# Fitting a nanobody to a RelE/ParE toxin

A surface that mixes exposed hydrocarbon with charged groups poses an awkward problem: a binder has to cover the greasy parts without stranding the charges away from water. The site on this type II toxin-antitoxin system RelE/ParE family toxin from Devosia sp. was such a surface, spread over helices and an N-terminal strand.

Target sequence: MRLKLSPAAKEDIYKTHEFGALAFGTRQADLYVDHLMDTLARVEQFPEAARERDEVAPPIRLWPYASHSICYRIEGDIVWVVRILHHSMDWRTEV

The binder was a nanobody (VHH) of 113 residues.

Starting sequence: DVQLVESGGGLVQPGGSLRLSCAASESISDIISLAWYRQGPGEQRELVAVIYVFYPPRYADSVKGRFTISRDNAKNMVYLLMSNLRPEDTAVYYCNRKRGGPWGQGTQVTVSS

Numbering is sequential along each chain, not by an antibody scheme. All structures and binding outcomes were computational predictions, and none was measured. Each round changed the parent sequence, meaning the best design up to that point. Every change was to the binder, and residues of the toxin are marked as the target's.

## The loops over the helical face

Round 1 combined D30E and S33D in CDR1, F54Y in CDR2 and R99G in CDR3. D30 had grazed target R2, K4 and E44, and S33 target M37. F54 had packed against target L5, I13 and M37, while R99 lay on target A41 and hydrogen-bonded to Q45. The predicted outcome for binding was a steep decline. No reliable pose emerged, so the cost could not be traced to any one change.

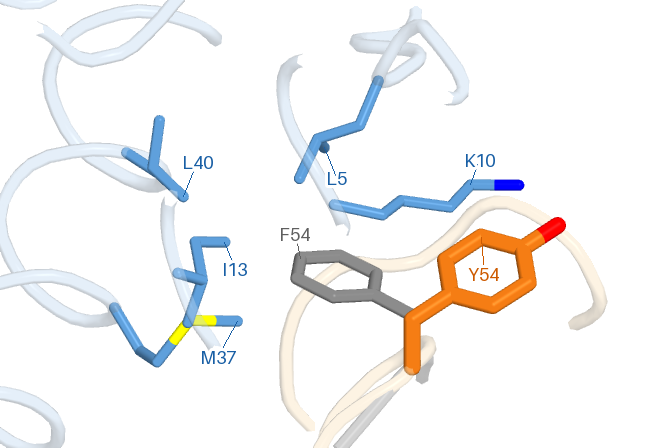
F54Y, with the old side chain in gray, the new one in orange and target L5, K10, I13, M37 and L40 in blue. These views use one predicted model apiece and draw its polar contacts as dashes; the discussion ignores those that don't recur across predictions.

Round 2 paired D30E, at that light contact with the target's strand, with P56G, where the CDR2 proline had rested on target Y14. The variant was predicted to lose much of its affinity. It could not be placed with confidence; glycine may have loosened the loop, although D30E was not excluded as the cause.

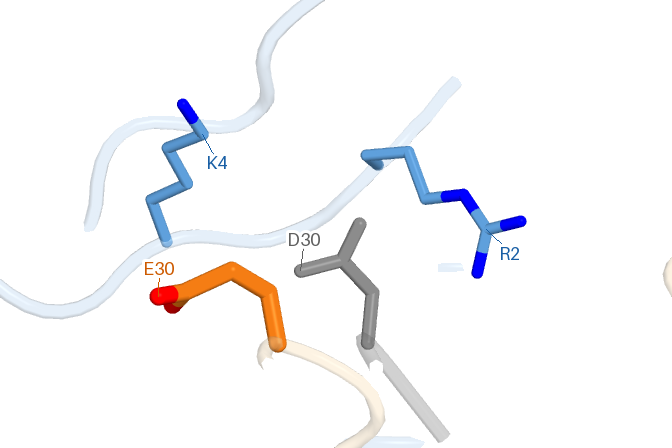
D30E beside target R2 and K4.

Round 3 made I31L, Y52W, K98R and R99F. I31 had no persistent contact, Y52 had hydrogen-bonded to target D34 and packed on M37, and K98 had formed salt bridges with target D34 and D38. R99 had met target A41 and Q45. In the modelled complex the set was affinity-enhancing, and it became the parent sequence. L31 now touched target R2, W52 covered target M37 and D38, R98 paired with target D38 and lay on A41, and F99 spread over target D38, A41 and R42. The backbone of binder S27 also bonded to target R2, while binder Y55 left target H17. Broader aromatic coverage of the helix plausibly helped, but the changes shared the credit.

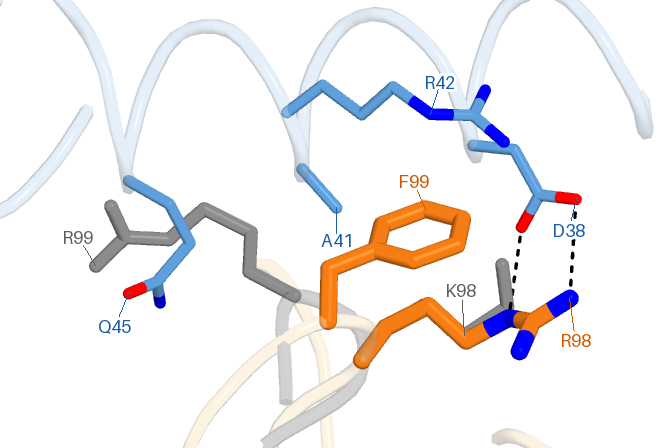
R99F and K98R against target D38, A41, R42 and Q45.

Round 4 brought S27W, I32W, Y55F and F99Y. Besides the S27 backbone bond and the F99 packing, this involved I32, on target L3, A41 and E44, and Y55, on target I13, Y14, V33 and M37. Set against the parent sequence, the computed affinity came out far behind. W27 had no lasting contact, W32 sat on target M37, L40 and A41, F55 merely brushed target D30, and Y99 moved to target D34 and D38. The added CDR1 bulk may have pushed the loops out of register.

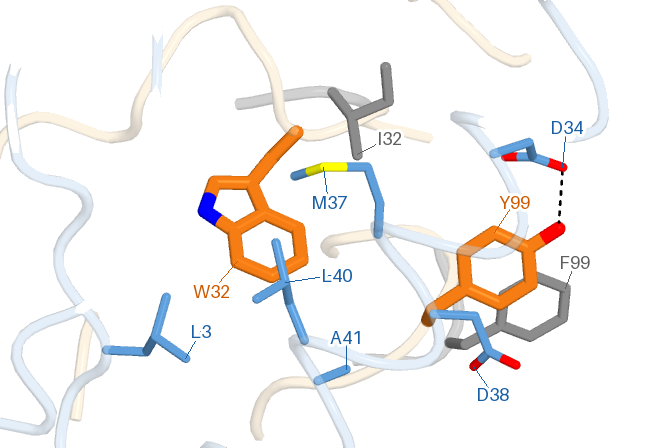
I32W and F99Y among target L3, D34, M37, D38, L40 and A41.

Round 5 changed CDR3 with R97G and F99L. R97 had made a salt bridge with target E44, and F99 had covered target D38, A41 and R42. The pair was predicted to make the binder greatly inferior to the parent sequence. There was no trustworthy pose, but giving up a charge pair and a broad ring together was a likely reason.

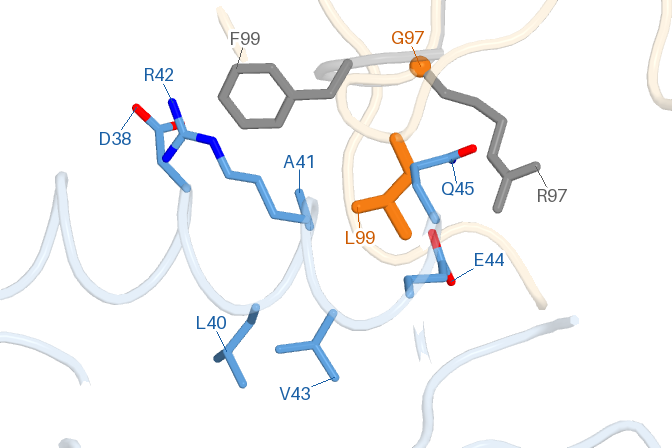
F99L and R97G near target D38, A41, R42, E44 and Q45.

Round 6 tested S33F alone, at a serine that had only skimmed target A41. In the prediction, it appeared to impair binding severely. The model found no settled arrangement. A light contact need not mean spare room, and the ring may have crowded either the target helix or the binder's own loops.

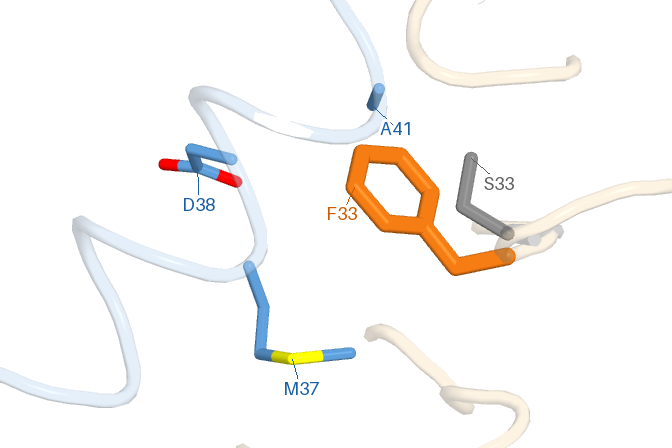
S33F facing target M37, D38 and A41.

Round 7 recast CDR2 with W52Y, F54I, Y55F and R58T. W52 had lain on target M37 and D38, and Y55 on target I13, Y14, V33 and M37. F54 had contacted target L5, K10, I13, Y14 and M37, with a backbone hydrogen bond to Y14. R58 had packed on target D34 and paired with D38. The expected result was a large decline in binding. No dependable pose remained, perhaps because all these side chains had shrunk at once.

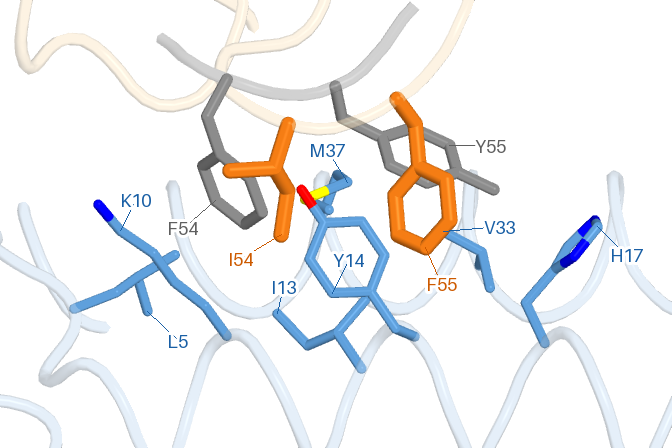
F54I and Y55F beside target L5, K10, I13, Y14, H17, V33 and M37.

## CDR1, CDR3 and the charged rim

Round 8 introduced I32L, R98L, F99Y and G100A. I32 had touched target L3, A41 and E44, R98 had paired with target D38, F99 had packed on the helix, and G100 had grazed target Q45. The variant was predicted to keep about the same affinity and was not carried forward. L32 added target L40, Y99 hydrogen-bonded to target D38 and R42, and A100 still only grazed target Q45. L98 lay on target A41 without a salt bridge. The S27 bond and the W52 contact with target D38 disappeared, and binder R97 came near the like charge of target R2. Gains and losses probably cancelled.

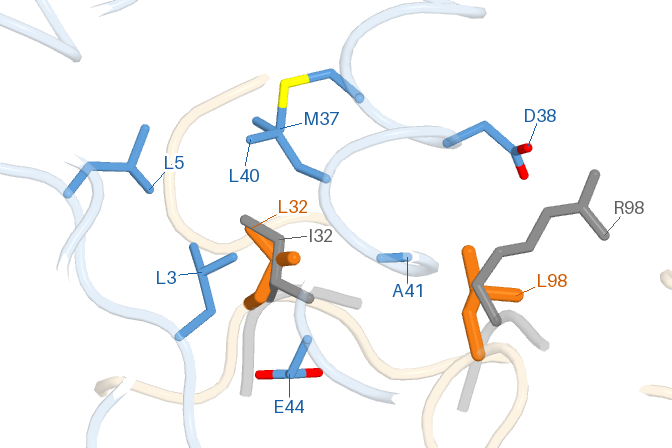
I32L and R98L with target L3, L5, M37, D38, L40, A41 and E44.

Round 9 made D30W, Y55W, R97P and F99H. In the parent sequence, D30 had salt bridges with target R2 and K4, and R97 with target E44, while Y55 and F99 packed on the helices. The set was computed to be strongly affinity-reducing. It gave no credible pose; removing charge partners for the target's rim and putting proline into CDR3 were both possible causes.

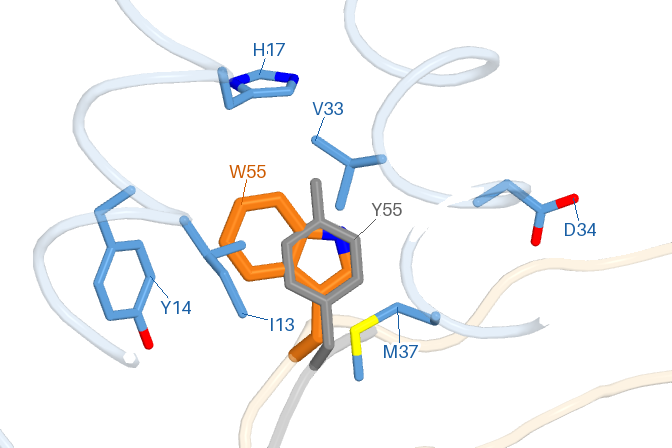
Y55W near target I13, Y14, H17, V33, D34 and M37.

Round 10 joined E26Q and S27H to W52F and F54L. E26 and S27 had held target R2 by a salt bridge and a backbone bond, and W52 and F54 had both packed on target M37. Predicted affinity fell well short of the parent sequence. With the pose uncertain, neither the neutralized glutamate nor the smaller CDR2 side chains could be singled out.

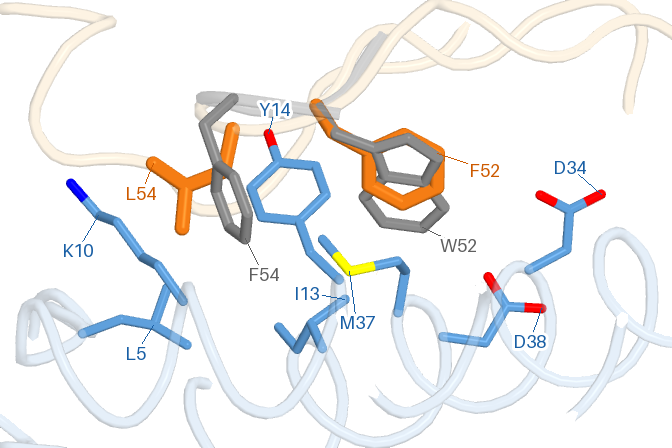
F54L and W52F over target L5, K10, I13, Y14, D34, M37 and D38.

## CDR2 and the patch around target M37

Round 11 combined D30G, F54Y, Y55F and R97Y. D30 and R97 had supplied salt bridges at the rim, and F54 and Y55 had shared target I13, Y14 and M37. These changes were expected to leave the binder much inferior. No convincing complex formed. Both CDR2 rings remained aromatic, but the lost charge pairs made it impossible to judge the shifted hydroxyl by itself.

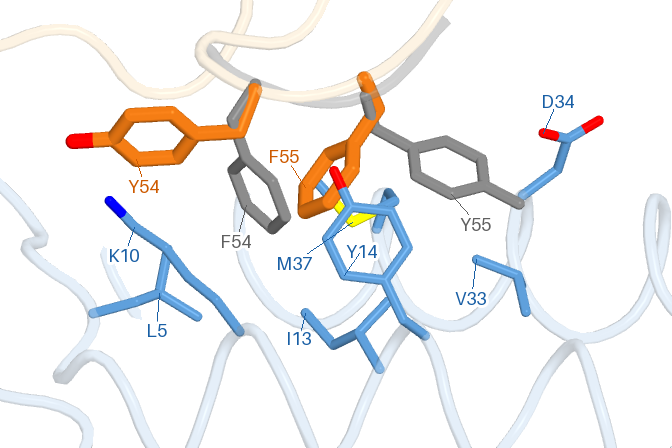
Y55F and F54Y against target L5, K10, I13, Y14, V33, D34 and M37.

Round 12 isolated F54N, replacing the ring that had lain among target L5, K10, I13, Y14 and M37. It appeared to impair modelled binding badly. N54 made only glancing contact with target K10 and Y14. A short polar amide presumably could not fill the largely hydrophobic space that phenylalanine had occupied.

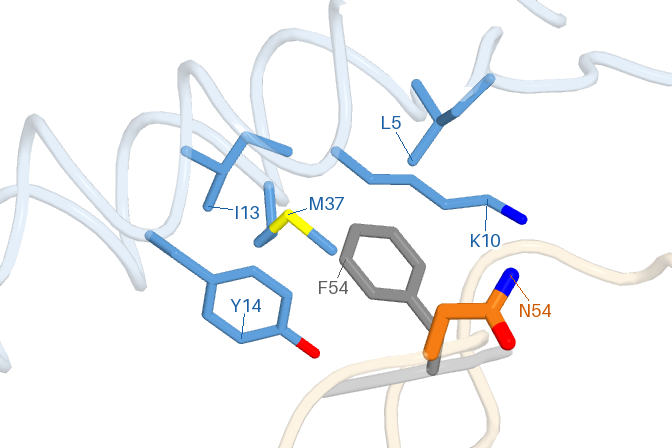
F54N amid target L5, K10, I13, Y14 and M37.

Round 13 made the single change W52N, where the indole had covered target M37 and D38. The predicted outcome was a sharp decline. N52 held no steady contact and the pose shifted: binder I32, F54 and Y55 picked up target L5, V33 and D30, respectively, while CDR1 lost contacts with target R2 and K4. A large ring here seemed to help set the position of the whole binder.

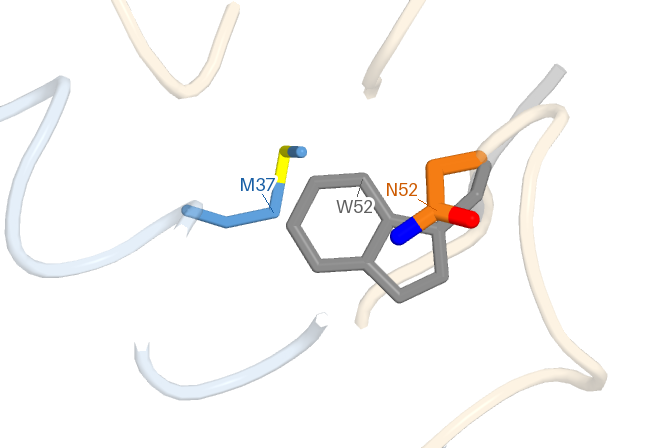
W52N next to target M37.

Round 14 paired V53S with G100A. V53 had no sustained contact with the target, and G100 had just brushed target Q45. The variant was predicted to gain affinity and became the parent sequence. S53 and A100 did no more at the interface than their predecessors, so the contacts did not explain the gain. An effect on loop shape was possible.

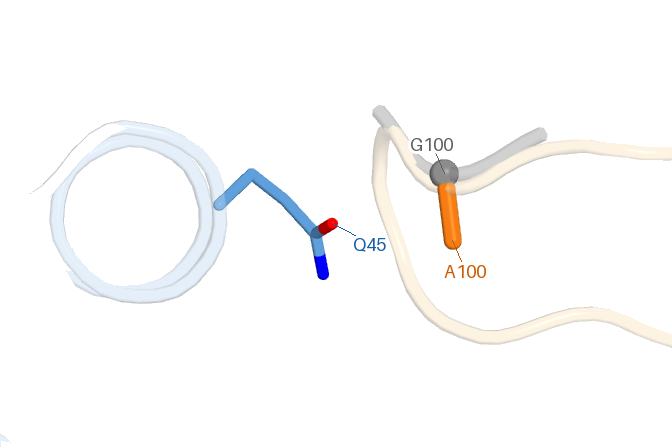
G100A beside target Q45.

Round 15 made Y55D and R97H. Y55 had covered target I13, Y14, V33 and M37, and R97 had bonded to the backbone of target M1 as well as pairing with E44. The computed effect was heavily affinity-reducing. No pose was reliable. Aspartate would probably suit that nonpolar patch poorly, and histidine, shorter and mostly neutral, would be a weak substitute for arginine.

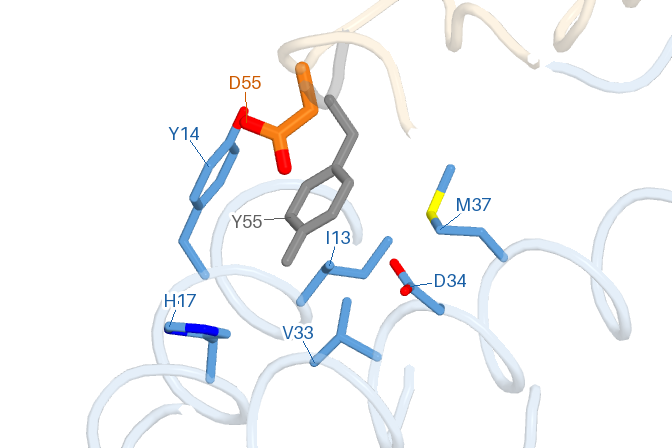
Y55D facing target I13, Y14, H17, V33, D34 and M37.

## Where the strand meets the helix

Round 16 tried S27T and A100R, at residues that had lightly touched target R2 and Q45, respectively. The modelled affinity came out about even, and the parent sequence was retained. T27 made a backbone hydrogen bond to target R2, R100 paired with target E44 and packed on Q45, and the backbone of binder F99 bonded to target Q45. Such polar contacts at an exposed edge may have barely repaid the cost of displacing water.

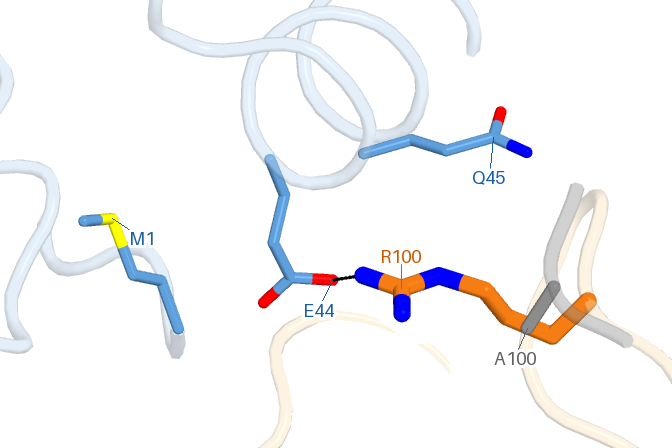
A100R near target M1, E44 and Q45.

Round 17 combined S27T, F54L, R97S and F99I. S27 had skimmed target R2, R97 had engaged target M1 and E44, and F54 and F99 had packed on the helical face. The set was predicted to make the binder far inferior. It yielded no secure pose. S27T had been tolerated alongside A100R, which pointed toward the loss of the rings or the arginine.

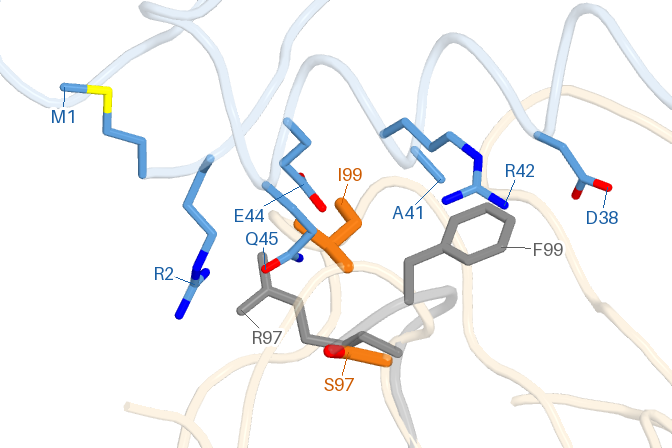
F99I and R97S with target M1, R2, D38, A41, R42, E44 and Q45.

Round 18 tested I32L alone, at an isoleucine that packed only on target L40 in the current parent sequence. It appeared to improve predicted binding and was kept. L32 reached target L3, L40 and A41, and binder W52 gained target A41. Leucine has the same volume but branches farther from the backbone, which probably fitted this junction better. In round 8, other changes may have masked that benefit.

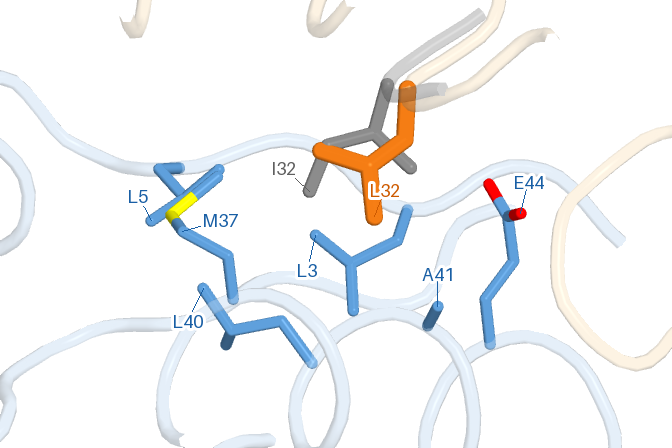
I32L among target L3, L5, M37, L40, A41 and E44.

## What the site asks of a binder

The best design came from round 18 and carried I31L, I32L, Y52W, V53S, K98R, R99F and G100A. It was predicted to bind far better than the starting nanobody, with a confidently modelled interface.

Final sequence: DVQLVESGGGLVQPGGSLRLSCAASESISDLLSLAWYRQGPGEQRELVAVIWSFYPPRYADSVKGRFTISRDNAKNMVYLLMSNLRPEDTAVYYCNRRFAGPWGQGTQVTVSS

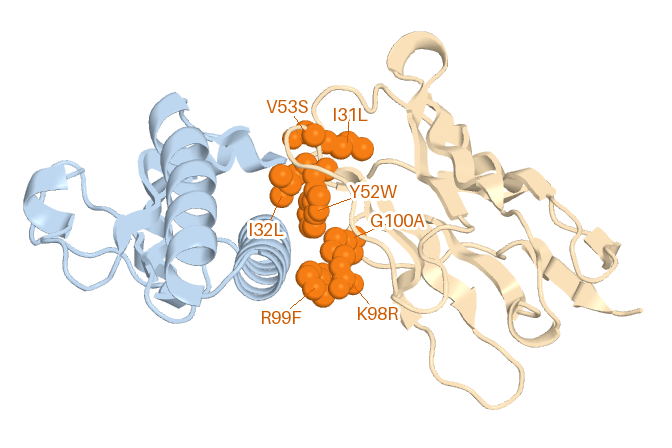
The whole final complex, with the target pale blue, the binder pale orange and side chains that differ from the start as orange spheres.

The predictions favored a hydrophobic center, with binder W52, F54 and Y55 gathered around target M37, L32 against target L3, L40 and A41, and F99 along target D38, A41 and R42. Single changes supported large rings at 52 and 54 and leucine at 32. The case for Y55 and for an aromatic at 99 rested on combined changes.

Around that center they favored complementary charges: binder E26 and D30 opposite target R2 and K4, R58 and R98 opposite target D38, and R97 opposite target E44. Every variant lacking R97 fared much worse, though always with other changes present, whereas R98 was replaced in one set without net loss. The predictions argued against small polar residues at 52 or 54, a bulky ring at 33, and counting on extra polar contacts at the rim to strengthen binding.